User: What is this design meant to bind, and how does it sit?

Advisor: It is a nanobody against a head-tail joining protein, possibly just one domain of it. Every structure and binding outcome here comes from computational prediction, not measurement.

Target: METFFHFERLVEKYERPTTYTVETEGYRDPATGRWVPGVPDTSVRMVAVLPVDSQTIYQSGGRITSGERMLYTRYPLDVRGHIEYEGARWTIERFGDFTEYGDFYRYIARREATA

Starting nanobody: QVQLVESGGGPVEAGGSLRLSCAASGRTDSIKMVAWFRQAPGKEREFLSVLSWSNGGASIADSVKGRFTMSRDPAKITVYLQMNGLKPEDTAVYYCAATNRYELPLRTIVEPMDDWGQGTQVTVSS

Here is the predicted structure of the unmutated complex.
Amino acid sequence: METFFHFERLVEKYERPTTYTVETEGYRDPATGRWVPGVPDTSVRMVAVLPVDSQTIYQSGGRITSGERMLYTRYPLDVRGHIEYEGARWTIERFGDFTEYGDFYRYIARREATA
Amino acid sequence: QVQLVESGGGPVEAGGSLRLSCAASGRTDSIKMVAWFRQAPGKEREFLSVLSWSNGGASIADSVKGRFTMSRDPAKITVYLQMNGLKPEDTAVYYCAATNRYELPLRTIVEPMDDWGQGTQVTVSS
């Protein structure tokens, strides 16, 4: 269901402050020649985190399961980023496009493996 | 512009509780997020919690998770910080702040919020 009012109402109802982290690029220290790794850039973003519907799971042919989450945001996320949700770290994957009616962005969040 | 007034601070014994209030006025229809910060003498301002204005969903910093909760009363244009199990290290000036943005940078030198209250003192005695 993809009408402009439906997505806007869904985002307004379920969006919440969500910890979002993007790894920054490292650099070589010109003074010492050592590699300095990037420092994570952490912010809070308004994100609606919802279950993936069964139609999407079925149509994925097994690539997406009920273990993933659908993310809705009002602005793009970096797909190399992560969110913190339910005590776990979740990677972000591109999923579809924003709808023409609301400029909302959708992503799949995938629970990060422990090892 | 949004005006914010904190209240509810004061002295409290260790292990005790306080509820801070932040009353908003002015252009409150522009608010997207409200957050609580604190600053102890000689230390940098510390992020504690943030709340979605539209639906009351909140996120709490790990350092105070389990002890502090944030909530909103939609009828009063007011947010709260409930602080339980207070410790002497919680002694600080507590500030509420509001922004019209959908993001709150946590690792920036740039000012993270648009409007700030003047703060309320919390002093936790041993």
């Amino acid at each position: 269901m993809e009408t402009f009012f439906h997505f806007e109402r869904l985002v307004e109802k379920y969006e919440r402050p969500t910890t979002y982290t993007v790894e920054t690029e490292g650099y070589r220290d010109p003074a010492t020649g050592r590699w300095v790794p990037g420092v994570p850039d952490t912010s809070v973003r308004m994100v609606a985190v919802l279950p993936v519907d069964s139609q999407t799971i079925y149509q994925s042919g097994g690539r997406i399961t009920s273990g993933e989450r659908m993310l809705y945001t009002r602005y793009p996320l970096d797909v190399r980023g992560h969110i913190e949700y339910e005590g776990a770290r979740w990677t972000i994957e591109r999923f579809g496009d924003f709808t023409e009616y609301g400029d909302f962005y959708r992503y799949i969040a995938r629970r990060e493996a422990t090892a | 512009q949004v005006q914010l007034v904190e209240s509810g601070g004061g002295p409290v014994e260790a292990g005790g509780s306080l509820r801070l209030s932040c009353a908003a006025s002015g252009r409150t229809d522009s608010i997207k997020m409200v957050a609580w910060f604190r600053q102890a003498p000689g230390k940098e301002r510390e992020f504690l919690s943030v709340l979605s204005w539209s639906n009351g969903g909140a996120s709490i910093a790990d350092s105070v998770k389990g002890r502090f909760t944030m909530s909103r009363d939609p009828a009063k244009i007011t947010v709260y910080l409930q602080m339980n199990g207070l410790k002497p290290e919680d002694t600080a000036v507590y500030y509420c702040a509001a922004t019209n943005r959908y993001e709150l940078p946590l690792r920036t030198i740039v000012e993270p919020m648009d409007d700030w209250g003047q703060g309320t003192q919390v002093t936790v005695s041993s």

Numbering runs sequentially along each chain, with no antibody scheme. The nanobody's CDR3 lies along a target strand, where Tyr102, Leu104 and Leu106 make backbone hydrogen bonds to the target's Met46, Val44 and Thr42, respectively. Beside them, Glu103 forms a salt bridge with the target's Arg45. In CDR2, Val50, Ser52 and Ser59 gather around the target's Pro17, while Asn55 hydrogen-bonds to the backbone of its Glu12, Lys13 and Glu15. Met33 of CDR1 rests on the target's Met46.

User: Describe the change in predicted affinity from the first step, S52T/P105E.

Advisor: Predicted affinity falls sharply. The binder's Ser52 sits against the target's Pro17 and Met46, and its Pro105 grazes the target's Thr42 and Ser43. The variant finds no reliable placement, so its contacts cannot say which mutation is responsible. The starting design remains the current lead.

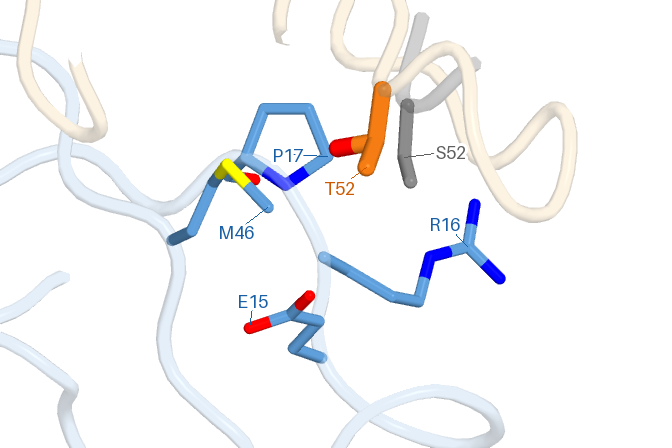
S52T near the target's Pro17 and Met46, with the old side chain gray, the new one orange and target residues blue. Here and below, any dashes link polar atoms that lie close in one sampled model; the text follows the consensus of the predictions, so the two can differ.

User: My claim is that S52G/Y102I/P105L/L106H binds better than the current lead. Do you agree?

Advisor: I disagree; it is predicted to bind far worse. These mutations replace the binder's Ser52 and much of the CDR3 stretch that follows the target strand, including Tyr102, which leans on the target's Met46, Arg74 and Tyr75. The model cannot settle on a complex, leaving the cause unresolved.

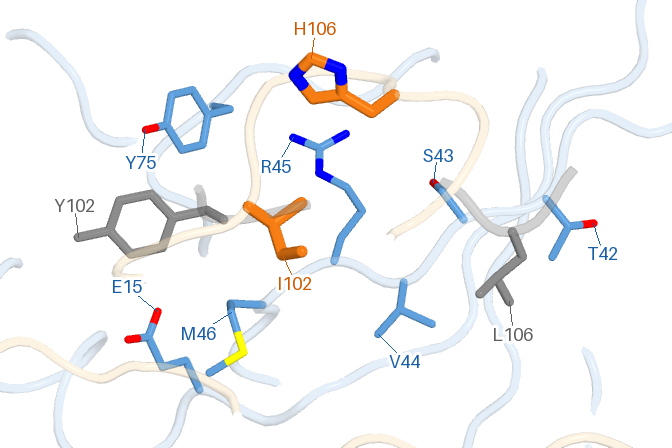
Y102I and L106H beside the target's Thr42 to Met46 and Tyr75.

User: Does G57A reduce binding?

Advisor: No, it increases predicted binding. Gly57 in CDR2 only brushes the target's Arg16 and Pro17, whereas alanine's methyl group settles against Arg16. That extra packing, perhaps with a less flexible loop, probably explains the gain. This variant becomes the current lead.

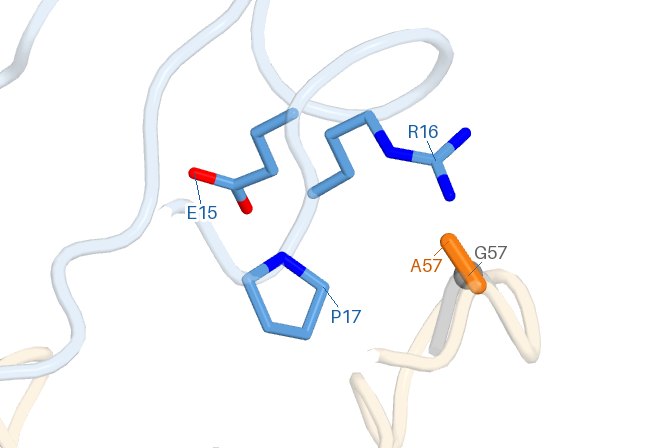
G57A beside the target's Glu15, Arg16 and Pro17.

User: In which direction does Y102N/E103M/L106R/R107N push binding?

Advisor: Downward, in the prediction. CDR3 keeps its backbone pairing, but Asn102 no longer reaches the target's Arg74. Met103 touches the target's Arg45 without a salt bridge, and Asn107 gives up the bridge that Arg107 makes to the target's Asp41 in the current lead. The binder's Lys32 and Ser54 pick up the target's Glu15, apparently too little compensation.

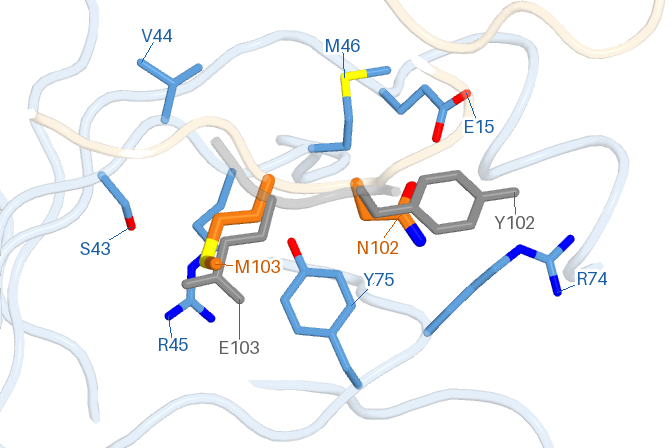
Y102N and E103M near the target's Arg45, Met46, Arg74 and Tyr75.

User: Is S52T/A57L/L104I/L106I harmful or helpful?

Advisor: Harmful, according to the model. Leu57 extends to the target's Tyr14, and Ile106 spreads over its Thr42, Ser43 and Val44. However, Thr52 loses the target's Pro17, and the binder's Val50 loses Val44. Those losses may outweigh the additions, though no single mutation can be blamed.

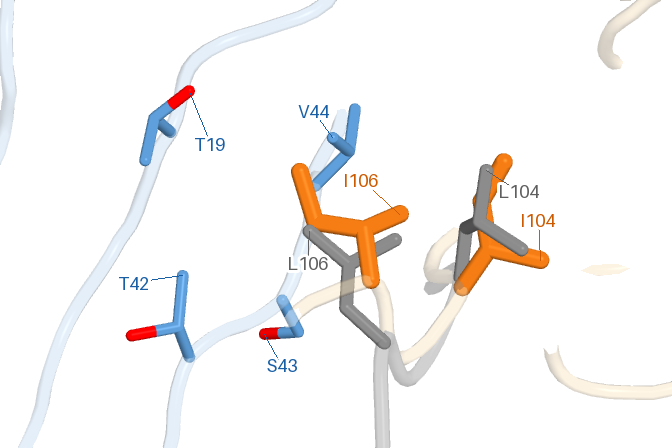
L104I and L106I along the target's Thr42, Ser43 and Val44.

User: How does predicted affinity change with S54R?

Advisor: It holds steady. Ser54 in CDR2 hardly meets the target's Glu12 and Glu15, while arginine reaches Glu12 and forms a salt bridge. The pairing may only just repay the cost of shedding water and ordering a long side chain. The current lead keeps serine.

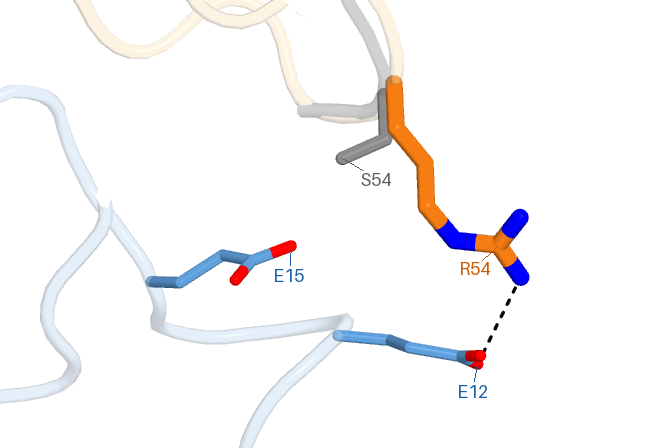
S54R near the target's Glu12 and Glu15.

User: Would you agree that P105G makes a better binder than the current lead?

Advisor: No, it is expected to bind worse. Proline and glycine both merely skim the target's Thr42 and Ser43, so contacts do not explain it. Proline's ring restricts the backbone and may hold CDR3 in shape for pairing with the strand.

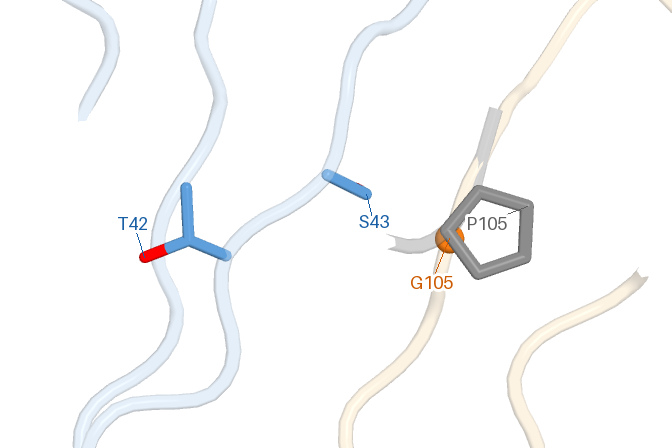
P105G opposite the target's Thr42 and Ser43.

User: Does L51V/S54L/L106I/R107H reduce binding?

Advisor: Yes, predicted binding drops. The binder's positions 51 and 54 stay at the fringe of the interface, and Ile106 again covers more of the target strand. His107 rests on the target's Thr42, giving up arginine's salt bridge to Asp41. That loss could matter, but it is not tested alone.

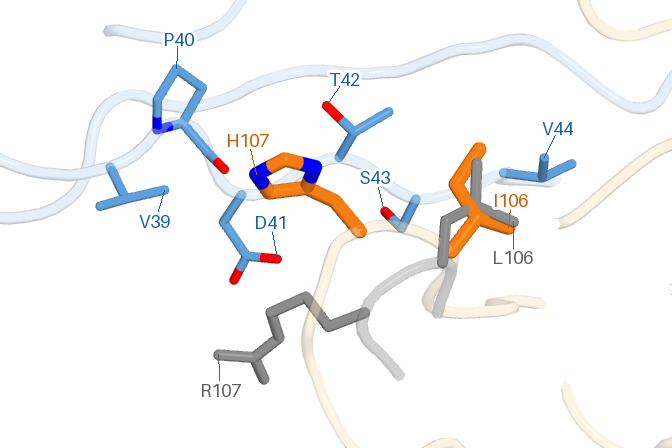
L106I and R107H along the target's Val39 to Val44.

User: Which way does A57Y/A58G/L104A/P105S push binding?

Advisor: Steeply downward, as modelled. Tyr57 still lies on the target's Arg16, but Gly58 loses the backbone hydrogen bond that Ala58 makes to that residue. Ala104 keeps its backbone bond to the target's Val44, and Ser105 remains peripheral. Glycine in CDR2 and the loss of proline in CDR3 might loosen both loops at once.

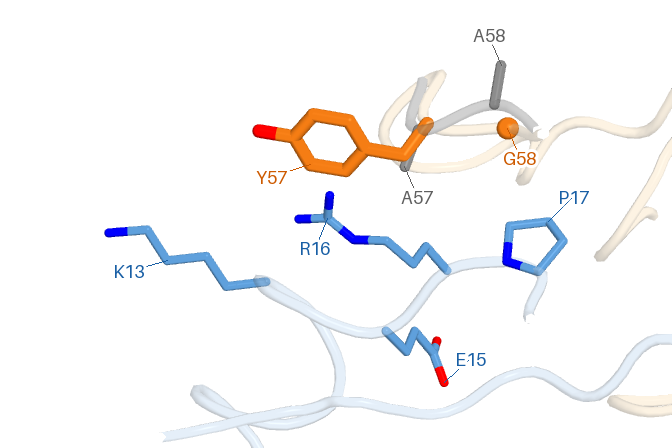
A57Y and A58G near the target's Glu15, Arg16 and Pro17.

User: Does S54R/E103W help or harm?

Advisor: Neither, going by the prediction. Arg54 again pairs with the target's Glu12. Trp103 lies against the target's Arg45 but cannot form glutamate's salt bridge. Since S54R alone is also neutral, that bridge looks replaceable, perhaps because an aromatic face suits arginine too. Neither mutation is kept.

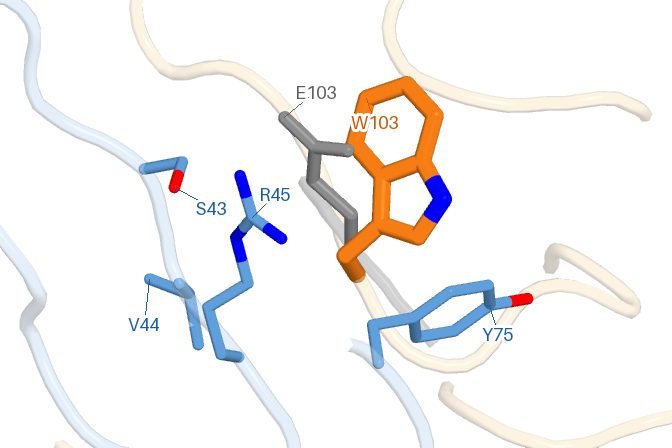
E103W beside the target's Arg45 and Tyr75.

User: What happens to predicted affinity with Y102I alone?

Advisor: It falls. Ile102 preserves the backbone bond to the target's Met46 and still touches Met46 and Tyr75, but lacks tyrosine's reach to Arg74. Losing the ring's broad coverage is a plausible cause in this design.

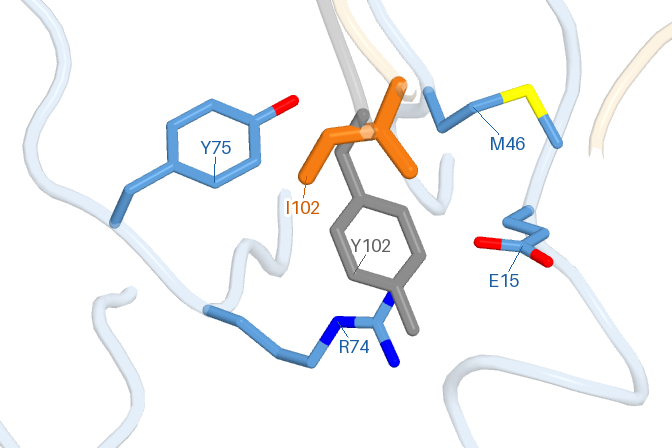
Y102I among the target's Met46, Arg74 and Tyr75.

User: Suppose I claim that N55K/S59L/Y102F/L106M beats the current lead.

Advisor: I agree, it is predicted to bind better. Leu59 spans the target's Pro17 and Val44, where serine meets only Pro17. Lys55 trades some backbone hydrogen bonds for salt bridges to the target's Glu12 and Glu15, although it approaches the positive Arg74. Phe102 retains only its packing against the target's Met46, and Met106 holds Thr42 as leucine does. The credit cannot be divided here, and all four mutations enter the current lead.

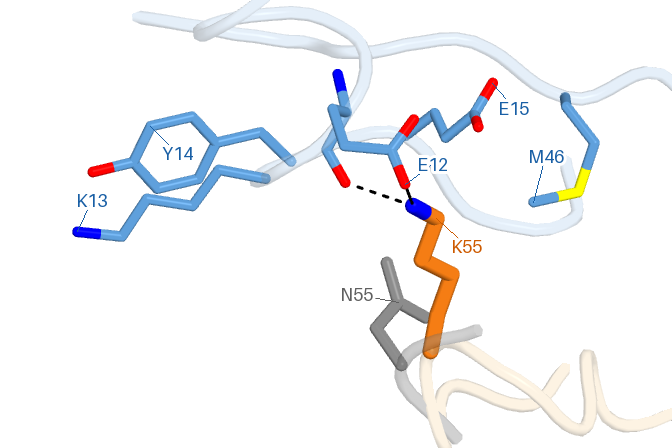
N55K near the target's Glu12, Lys13 and Glu15.

User: Does V50A/S52M/K55G/A58Q weaken binding?

Advisor: Yes, the model has it much weaker. Gly55 abandons lysine's bonds to the target's Glu12 and Glu15, and Gln58 loses the backbone bond to its Arg16. Met52 adds contact with Glu15, while position 50 stays marginal. Stripping CDR2 of these polar anchors is a likely explanation.

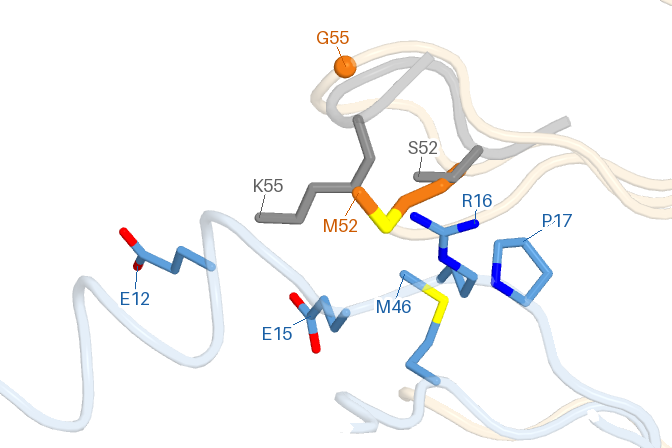
S52M and K55G near the target's Glu12, Glu15, Pro17 and Met46.

User: Where does K55N/F102Y take binding?

Advisor: Upward, by prediction. Asn55 again bonds to the backbone of the target's Glu12, Lys13 and Glu15, with no positive charge near Arg74. Tyr102 recovers the backbone bond to the target's Met46 and its contact with Arg74 and Tyr75. The binder's Ser54 gains a backbone partner in Glu12, though Ala58 lets go of Arg16.

This becomes the current lead. Because both mutations are reversions, the earlier gain appears to come from S59L, L106M or the two together.

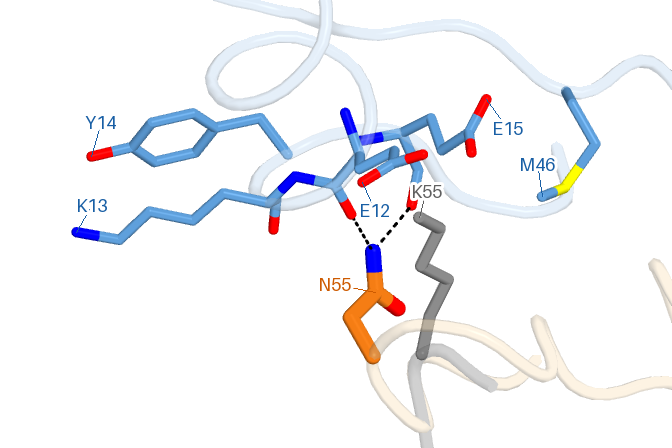
K55N beside the target's Glu12 to Glu15.

User: Is M33L/Y102V helpful or harmful?

Advisor: Apparently neither; predicted binding is about equal. Leu33 largely withdraws from the target's Pro17 and Met46. Val102 touches Met46 and Tyr75 but loses Arg74 and the backbone bond. The contacts do not explain why this is tolerated when Y102I is not, so the ring's value may depend on context. The current lead stands.

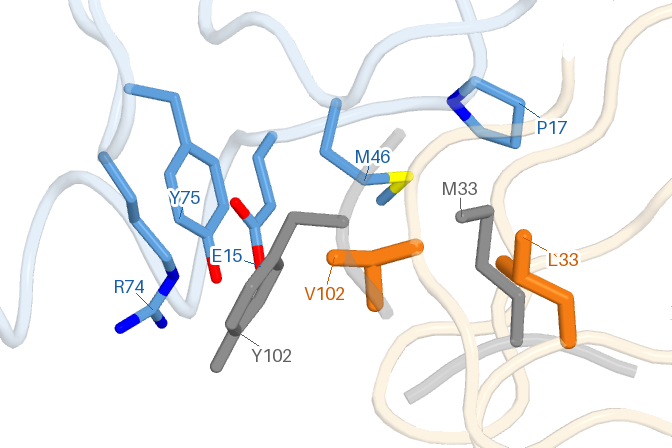
M33L and Y102V around the target's Pro17, Met46 and Tyr75.

User: Describe the effect of A57G/L59S on predicted affinity.

Advisor: It declines. Gly57 loses alanine's packing against the target's Arg16, and Ser59 no longer reaches the target's Val44, which also loses its packing with the binder's Leu104. This supports the value of the two CDR2 side chains as a pair, without isolating Leu59.

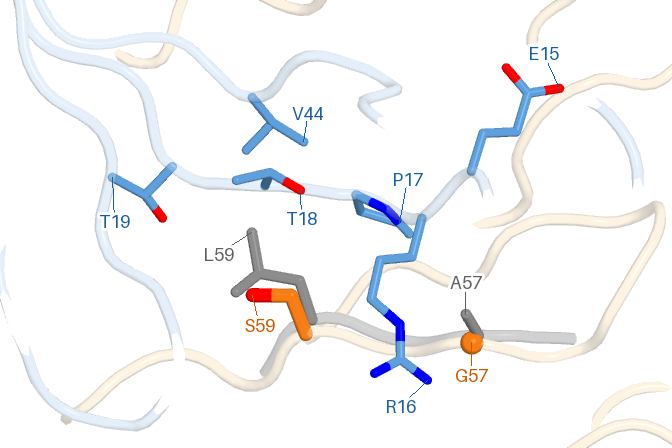
A57G and L59S near the target's Arg16, Pro17 and Val44.

User: Agree or disagree: A58W/L59R/Y102W/L104H binds better than the current lead.

Advisor: I disagree; the prediction is far worse, with no trustworthy arrangement of the complex. The binder's Leu59 and Leu104 both cover the target's Val44, so charged or polar replacements may suit it poorly. The bulky tryptophans could also interfere, but both ideas are conjecture.

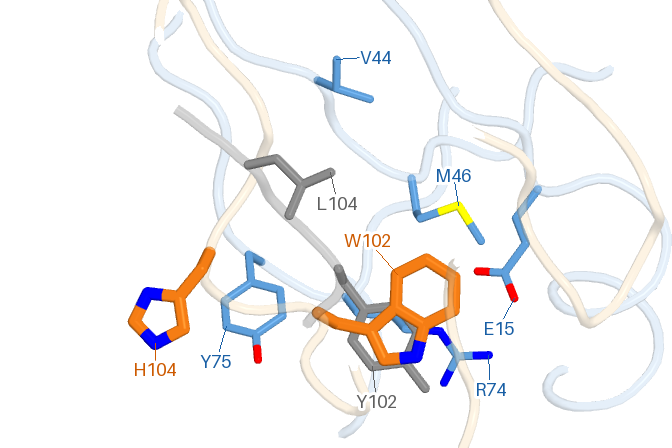
Y102W and L104H near the target's Val44, Met46 and Tyr75, with the variant laid onto the earlier design's pose.

User: Does P105Q reduce binding?

Advisor: Yes, it reduces computed binding. Gln105 only grazes the target's Asp41, Thr42 and Ser43, and the binder's Met106 even gains contact with Val44. As with glycine, the contacts offer no explanation, which again suggests that proline helps shape the loop.

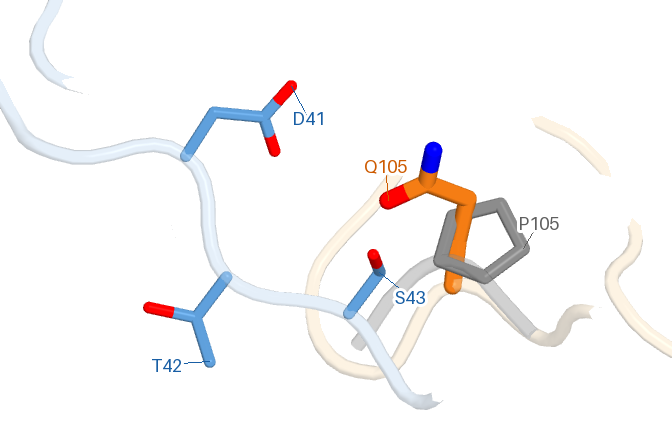
P105Q near the target's Asp41, Thr42 and Ser43.

User: Which design comes out best overall?

Advisor: The one reached with K55N/F102Y, which differs from the start by G57A/S59L/L106M. It is predicted to bind far better than the starting nanobody, with moderate confidence in the modelled interface.

Final nanobody: QVQLVESGGGPVEAGGSLRLSCAASGRTDSIKMVAWFRQAPGKEREFLSVLSWSNGAALIADSVKGRFTMSRDPAKITVYLQMNGLKPEDTAVYYCAATNRYELPMRTIVEPMDDWGQGTQVTVSS

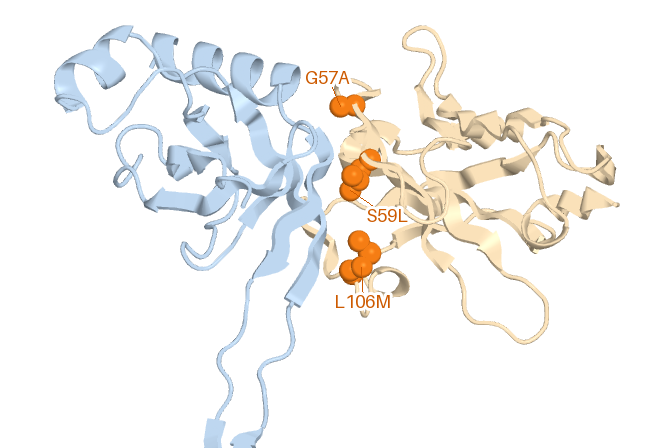
The whole final complex, with the target pale blue, the binder pale orange and side chains that differ from the start as orange spheres.

User: What does this target want from a binder?

Advisor: The predictions favor a CDR3 whose positions 102, 104 and 106 pair backbone to backbone with the target's Met46, Val44 and Thr42. Tyrosine is the best-supported choice at 102, covering the target's Met46, Arg74 and Tyr75, although valine is tolerated alongside M33L. Leucine suits 104, methionine or leucine fits 106, and proline belongs at 105 despite its slight contact. Position 103 accepts glutamate or tryptophan against the target's Arg45.

In CDR2, they favor alanine at 57 against the target's Arg16, leucine at 59 across its Pro17 and Val44, and asparagine at 55 to bond with the backbone around its Glu12 to Glu15. Serine is the cautious choice at 52, since every replacement appears only in combinations that fare worse.

The predictions argue against replacing Pro105, returning to glycine at 57, or removing CDR2's polar anchors. They also give little reason to chase salt bridges: the one added at 54 brings no predicted gain, while modest nonpolar packing accompanies the lasting improvements.